The starting design was an 80-residue minibinder set against the GIY-YIG domain of UvrABC system protein C from Pseudomonas paraeruginosa. All structures and binding effects were computed, not measured.

Target: NRPGVYRMFDADAKLLYVGKAKSLKKRLASYFRKSGLAPKTAALVVRIAQVETTITANETEALLLEQTLIKEWRPPYNI

Starting design: QSPRERAYEMTSNPEKTLRIVFSPAMQDFLRDLGIVNLKVAAAGGAERAALKKKFAEIFDAGEEPRKAFIENAIEAIDRL

Predicted complex (target, then binder):
């Protein structure tokens, strides 16, 4: 129900992917709720060891935070 | 405050940022899935189709660690 940004890390704490969501709970559940993952998503999901979520005040703040984190870290699974 | 400084502040703030670590069972499940996924990437034709089916079967077999993660993540986020 809360908007925000999530960061996915591998077992070595390397940042793999940054995403944003209108609802962090729904977005994280969707990665693991049912089979049928797209090939790019499957490649990411199988590497994840931990996730960090950051709640934002609104969707605009989530977008700006996501953009900033992508520019700073250039995660391999973000294009 | 610059966008970089704001991002650091938000991601370092325990009132806004939560870490969810995958359980050993979840990590084992994902490792098994990853092995098959690598084979899918290297295969073509009928072999790739069979491996994609195996990927789906392994994914479905991991229902318990997946449900546990989803439930734990929901509970943790709701506490913020």
């Amino acid at each position: 129900n809360r908007p925000g940004v999530y960061r996915m890390f591998d077992a070595d704490a390397k940042l793999l992917y940054v995403g944003k969501a209108k609802s962090l709970k729904k977005r994280l559940a969707s990665y693991f709720r049912k089979s049928g993952l797209a090939p790019k998503t499957a490649a990411l999901v199988v590497r994840i060891a931990q996730v960090e979520t950051t709640i934002t005040a609104n969707e605009t703040e989530a977008l700006l935070l996501e953009q900033t984190l992508i520019k700073e870290w250039r995660p391999p699974y973000n294009i | 405050q610059s966008p970089r400084e704001r991002a650091y502040e938000m991601t370092s703030n325990p009132e806004k940022t939560l870490r969810i670590v995958f359980s050993p069972a979840m990590q084992d499940f994902l490792r098994d899935l990853g092995i098959v996924n690598l084979k899918v990437a290297a295969a073509g034709g009928a072999e790739r189709a069979a491996l994609k089916k195996k990927f789906a079967e392994i994914f479905d077999a991991g229902e318990e660690p997946r449900k546990a993660f989803i439930e734990n993540a929901i509970e943790a986020i709701d506490r913020l």

Binder residues 16 to 22 paired, backbone to backbone, with the target strand spanning Ala49 to Ile55. The binder's first helix lay against the target helix bearing Glu61 and Glu72, while its other two helices gathered around target Phe32. Each variant was compared with the reference, the best design up to that point. Residues are the binder's unless assigned to the target.

## Trial 1: Position 22

In the Phe22 to Leu variant, predicted recognition of the target about equalled that of the reference, which was retained. The smaller loop residue gave up target Phe32 and Val51 but reached target Gln50. Leu30 now touched target Phe32, possibly compensating.

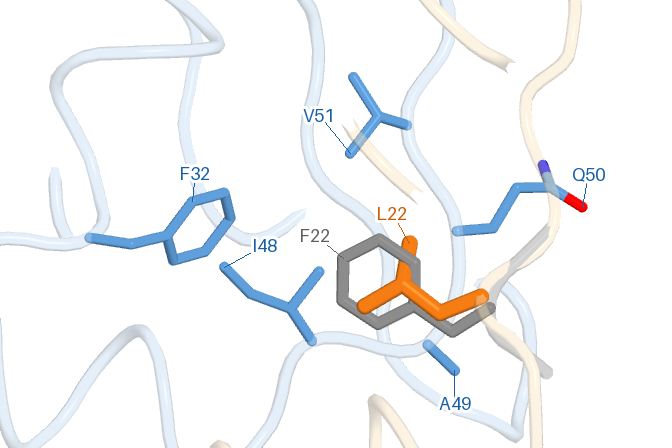
Phe22 to Leu, with the old side chain gray, the new one orange, and target Phe32, Ile48, Ala49, Gln50 and Val51 blue. Each close-up shows one of several predicted models, with close polar atoms joined by dashes; the text goes by what most predictions agree on, which may be fewer bonds.

## Trial 2: Positions 18 and 56

After Leu18 to Glu and Ala56 to Met, the binder was predicted to bind far more loosely. Strand residue 18 kept its backbone bond to target Thr53, and helix residue 56 stayed peripheral, but Arg19 lost its salt bridge to target Glu52. A new acid near that pair may be unfavorable, although neither substitution was tested alone.

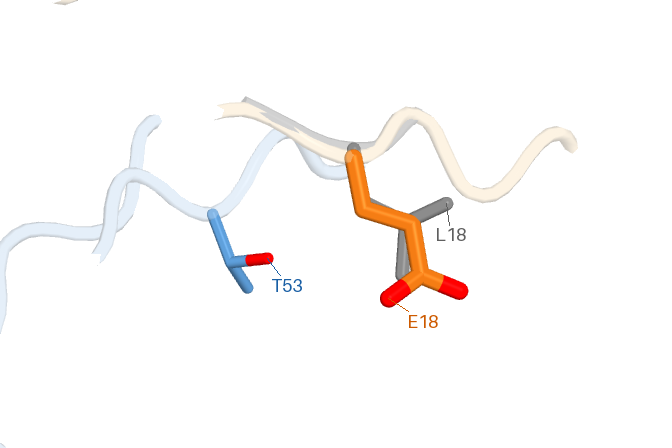
Leu18 to Glu beside target Thr53.

## Trial 3: Positions 6 and 69

With Arg6 to Lys and Phe69 to Ile, the binder's modelled hold on the target was weaker. Lys6 preserved the salt bridge to target Glu61, whereas Ile69, in the third helix, no longer reached target Phe32. Lost aromatic packing is a plausible cause, but was not isolated.

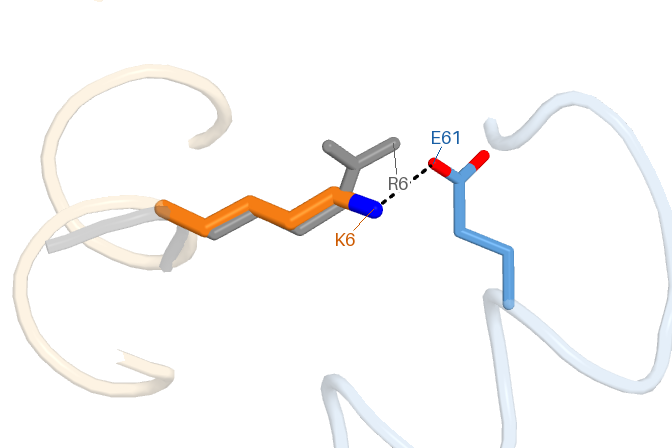
Arg6 to Lys beside target Glu61.

## Trial 4: Position 18

The outcome of Leu18 to Ala was a predicted gain in binding, and this variant became the reference. The backbone bond to target Thr53 persisted. Arg19 gained a hydrogen bond to target Gln50 and Ile20 settled against target Val51, though Phe22 lost its bond to target Ala49. The smaller side chain may have let the strand seat better.

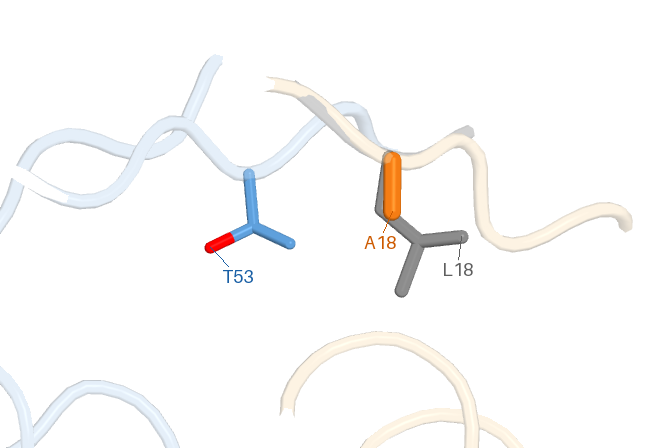
Leu18 to Ala beside target Thr53.

## Trial 5: Positions 18 and 66

Ala18 to Leu with Arg66 to Asn was computed to be strongly detrimental. Restoring leucine reversed the preceding substitution, and the short Asn66, in the third helix, lost both arginine's packing against target Phe32 and its hydrogen bond to that residue's backbone. Both changes may have contributed.

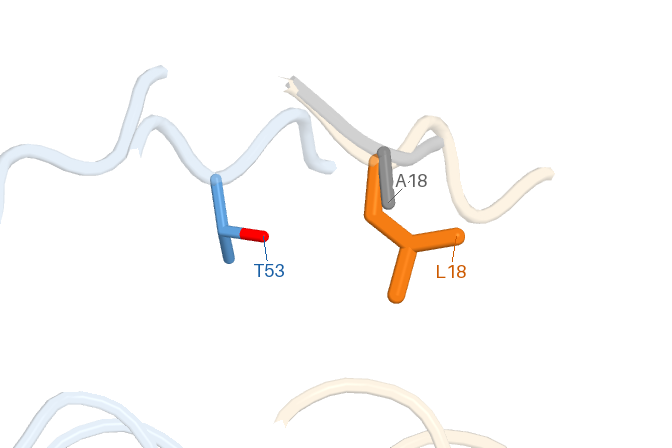
Ala18 to Leu beside target Thr53.

## Trial 6: Position 16

In the Lys16 to Ile variant, predicted recognition was slightly poorer than in the reference. This loop residue kept its backbone bond to target Ile55 and added contact with target Thr54. However, the contacts that Arg19 and Ile20 had gained with Ala18 disappeared, perhaps outweighing the addition.

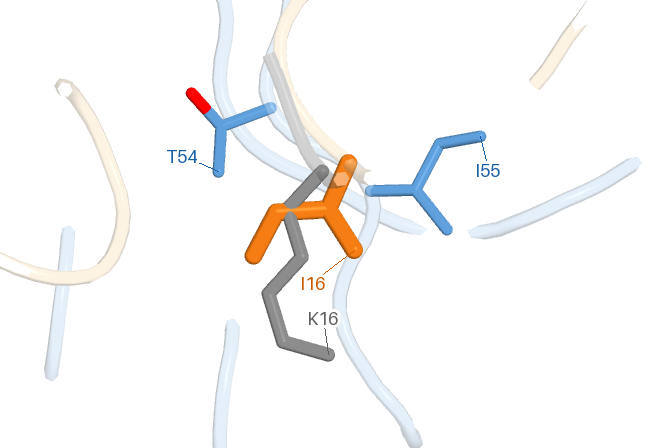
Lys16 to Ile beside target Thr54 and Ile55.

## Trial 7: Position 80

After Leu80 to Gln, the binder was expected to bind more loosely. The terminal residue still rested on target Ile55 and added a backbone-mediated hydrogen bond to target Arg2. A polar amide probably suited the hydrophobic isoleucine less well than leucine did.

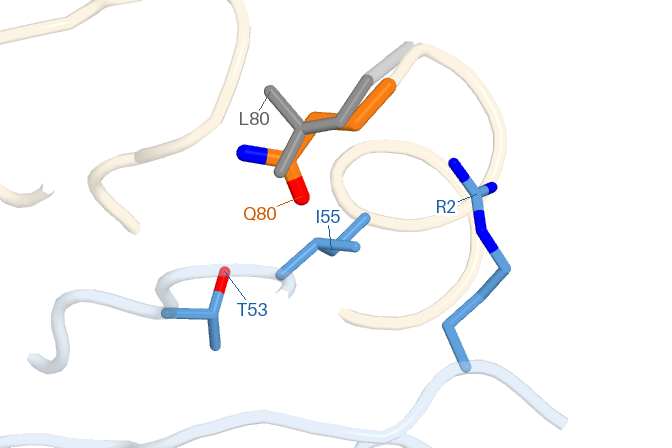
Leu80 to Gln with target Arg2, Thr53 and Ile55.

## Trial 8: Positions 22 and 33

With Phe22 to Leu and Leu33 to Trp, the modelled hold was slightly stronger, and both were carried forward. Leu33, in the second helix, had only grazed target Val46, whereas the large indole reached target Phe32, Arg33 and Leu37. Leu22 sat as it had in trial 1, where it was neutral, making tryptophan the likelier contributor.

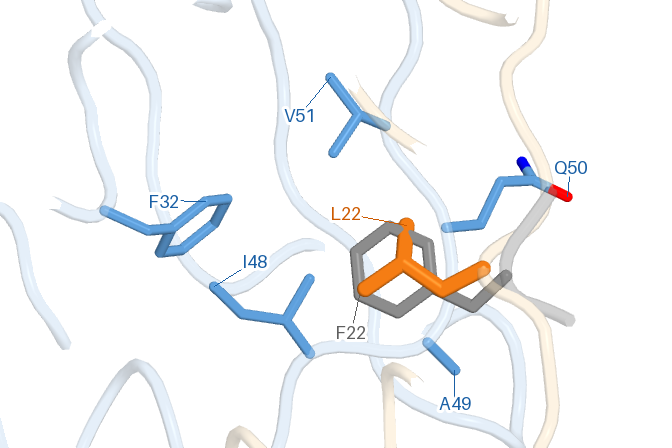
Phe22 to Leu with target Phe32, Ile48, Ala49, Gln50 and Val51.

## Trial 9: Positions 16, 55 and 74

The outcome of Lys16 to Tyr, Phe55 to Leu and Ile74 to Asn was a predicted gain in binding, and all three entered the reference. Tyr16 kept the backbone bond to target Ile55. In the third helix, Leu55 retained target Gly36 but not target Lys34, and Asn74 still met target Lys25. Elsewhere, Phe29 reached target Phe32. These contacts did not single out a cause.

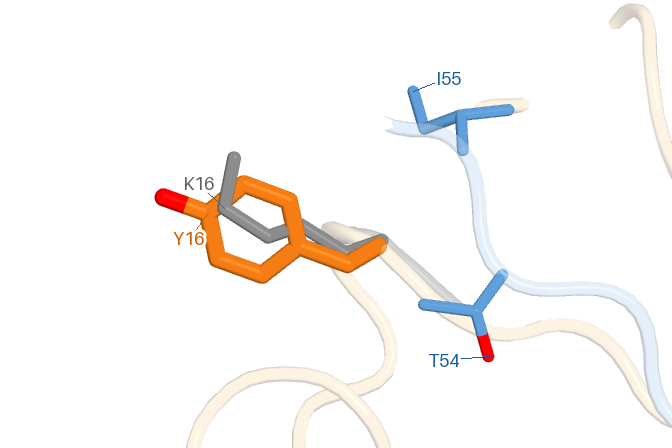
Lys16 to Tyr beside target Thr54 and Ile55.

## Trial 10: Positions 20 and 30

Ile20 to Ser with Leu30 to Met was computed to be inconsequential and was not kept. Serine preserved the backbone bond to target Val51 but lost the packing there. Met30, in the second helix, added target Phe32 and Ile48 to the existing contact with target Val45, so the effects may have cancelled.

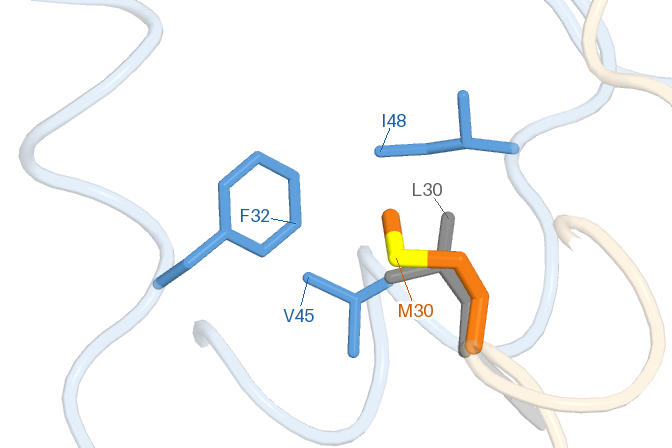
Leu30 to Met with target Phe32, Val45 and Ile48.

## Trial 11: Positions 56 and 59

With Ala56 to Glu and Phe59 to Asp, predicted recognition roughly matched that of the reference, which stayed in place. Neither acid made a lasting target contact. Ala56 had been marginal, but Phe59 had lain against target Phe32, Arg33 and Lys34, suggesting that its ring was dispensable here.

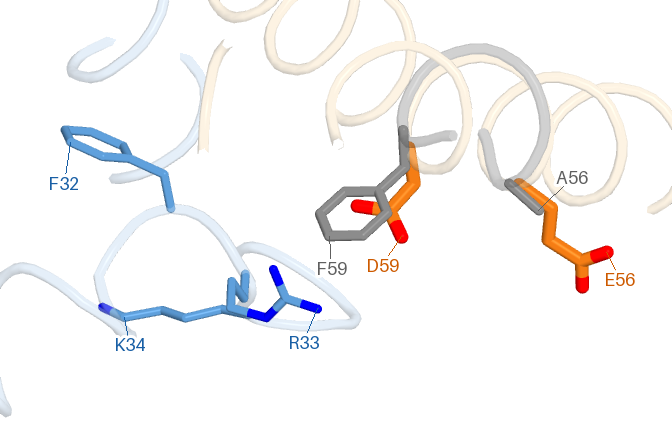
Phe59 to Asp and Ala56 to Glu with target Phe32, Arg33 and Lys34.

## Trial 12: Position 74

After Asn74 to Phe, the binder was expected to bind much as before, and asparagine stayed. The amide and the ring both lay against target Lys25, implying little preference between them.

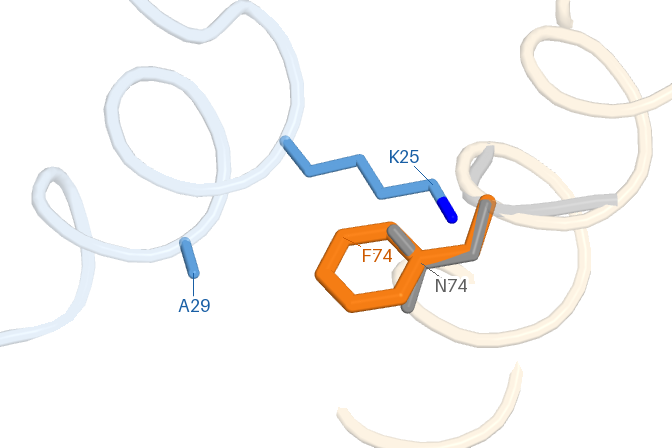
Asn74 to Phe with target Lys25 and Ala29.

## Trial 13: Positions 11 and 18

With Thr11 to Leu and Ala18 to Leu, the modelled hold was essentially unchanged, and neither was kept. Leu11, in the first helix, retained target Arg7 but lost target Leu69, while Leu18 stayed paired with target Thr53. New contacts from Tyr8 to target Glu72 and Trp73 may have offset the cost of Leu18 implied by trial 4.

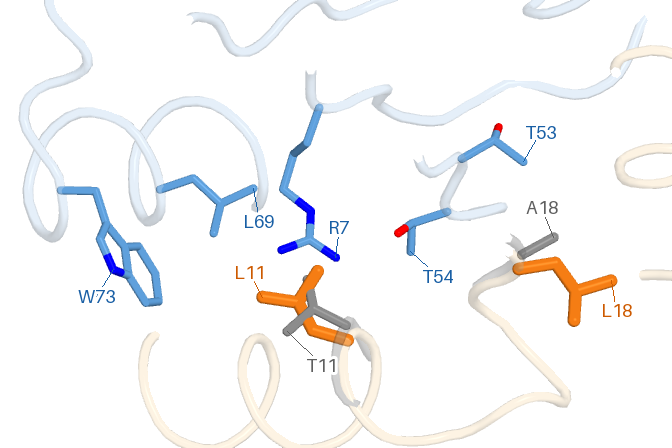
Thr11 to Leu and Ala18 to Leu with target Arg7, Thr53, Thr54, Leu69 and Trp73.

## Trial 14: Position 17

The outcome of Thr17 to Gln was a slight predicted loss of binding. This strand residue exchanged a hydrogen bond to target Thr54 for one to target Glu52. Short, branched threonine favors strand geometry and may have fitted better.

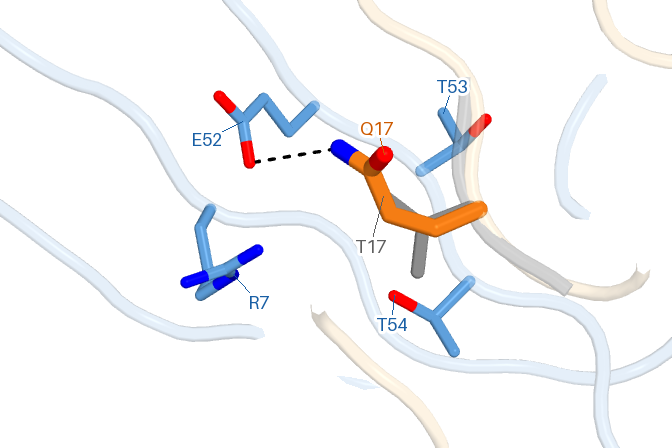
Thr17 to Gln with target Arg7, Glu52, Thr53 and Thr54.

## Trial 15: Positions 6, 10 and 38

Combining Arg6 to His, Met10 to Trp and Leu38 to Val was computed to be detrimental. In the first helix, His6 lost the salt bridge to target Glu61, and Trp10 traded target Thr54 for target Leu65. In the second, Val38 kept target Ala42 but fell short of target Pro39. The lost charge pair may have mattered, though no substitution was isolated.

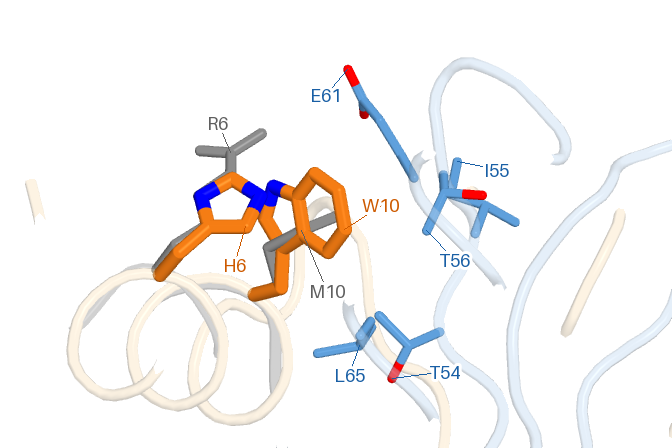
Met10 to Trp and Arg6 to His with target Thr54, Ile55, Thr56, Glu61 and Leu65.

## Trial 16: Position 11

In the Thr11 to Tyr variant, predicted recognition was about equal to that of the reference, so threonine remained. Both side chains touched target Arg7 and Leu69, and the larger ring found no additional partner.

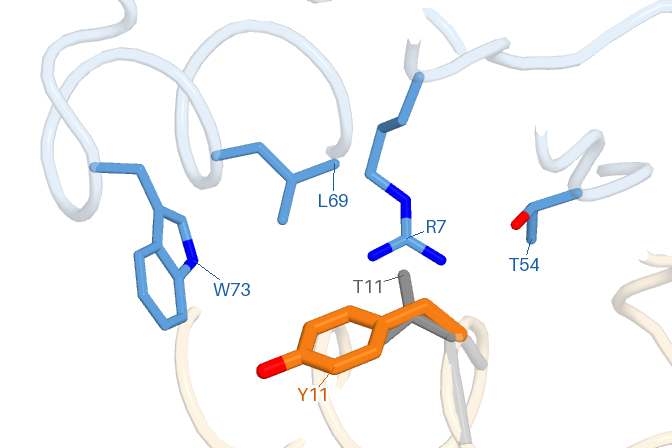
Thr11 to Tyr with target Arg7, Thr54, Leu69 and Trp73.

## Final design and target preferences

The best design was the trial 9 variant, predicted to bind far better than the start. It carried Lys16 to Tyr, Leu18 to Ala, Phe22 to Leu, Leu33 to Trp, Phe55 to Leu and Ile74 to Asn.

Final design: QSPRERAYEMTSNPEYTARIVLSPAMQDFLRDWGIVNLKVAAAGGAERAALKKKLAEIFDAGEEPRKAFIENANEAIDRL

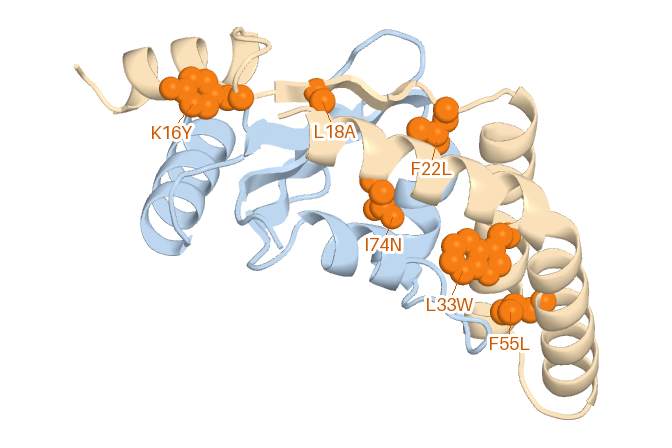
The final complex, with the target pale blue, the binder pale orange and side chains that differ from the start as orange spheres.

The predictions favor a binder strand paired along target Ala49 to Ile55, with threonine at position 17 and a small residue at 18, where alanine gave the only gain from a single substitution. Around target Phe32, they favor aromatic residues at binder positions 33 and 69 and a long arginine at 66, although this evidence came from combined substitutions. They also favor a hydrophobic residue at 80 against target Ile55 and, less certainly, a positive charge at 6 facing target Glu61.

Binder positions 11, 22 and 74 tolerated the alternatives tried. The predictions argue against glutamine at 80 and, mildly, against isoleucine at 16 and glutamine at 17. The combined trials further caution against an acid at 18 and against shortening the side chains at 66 and 69.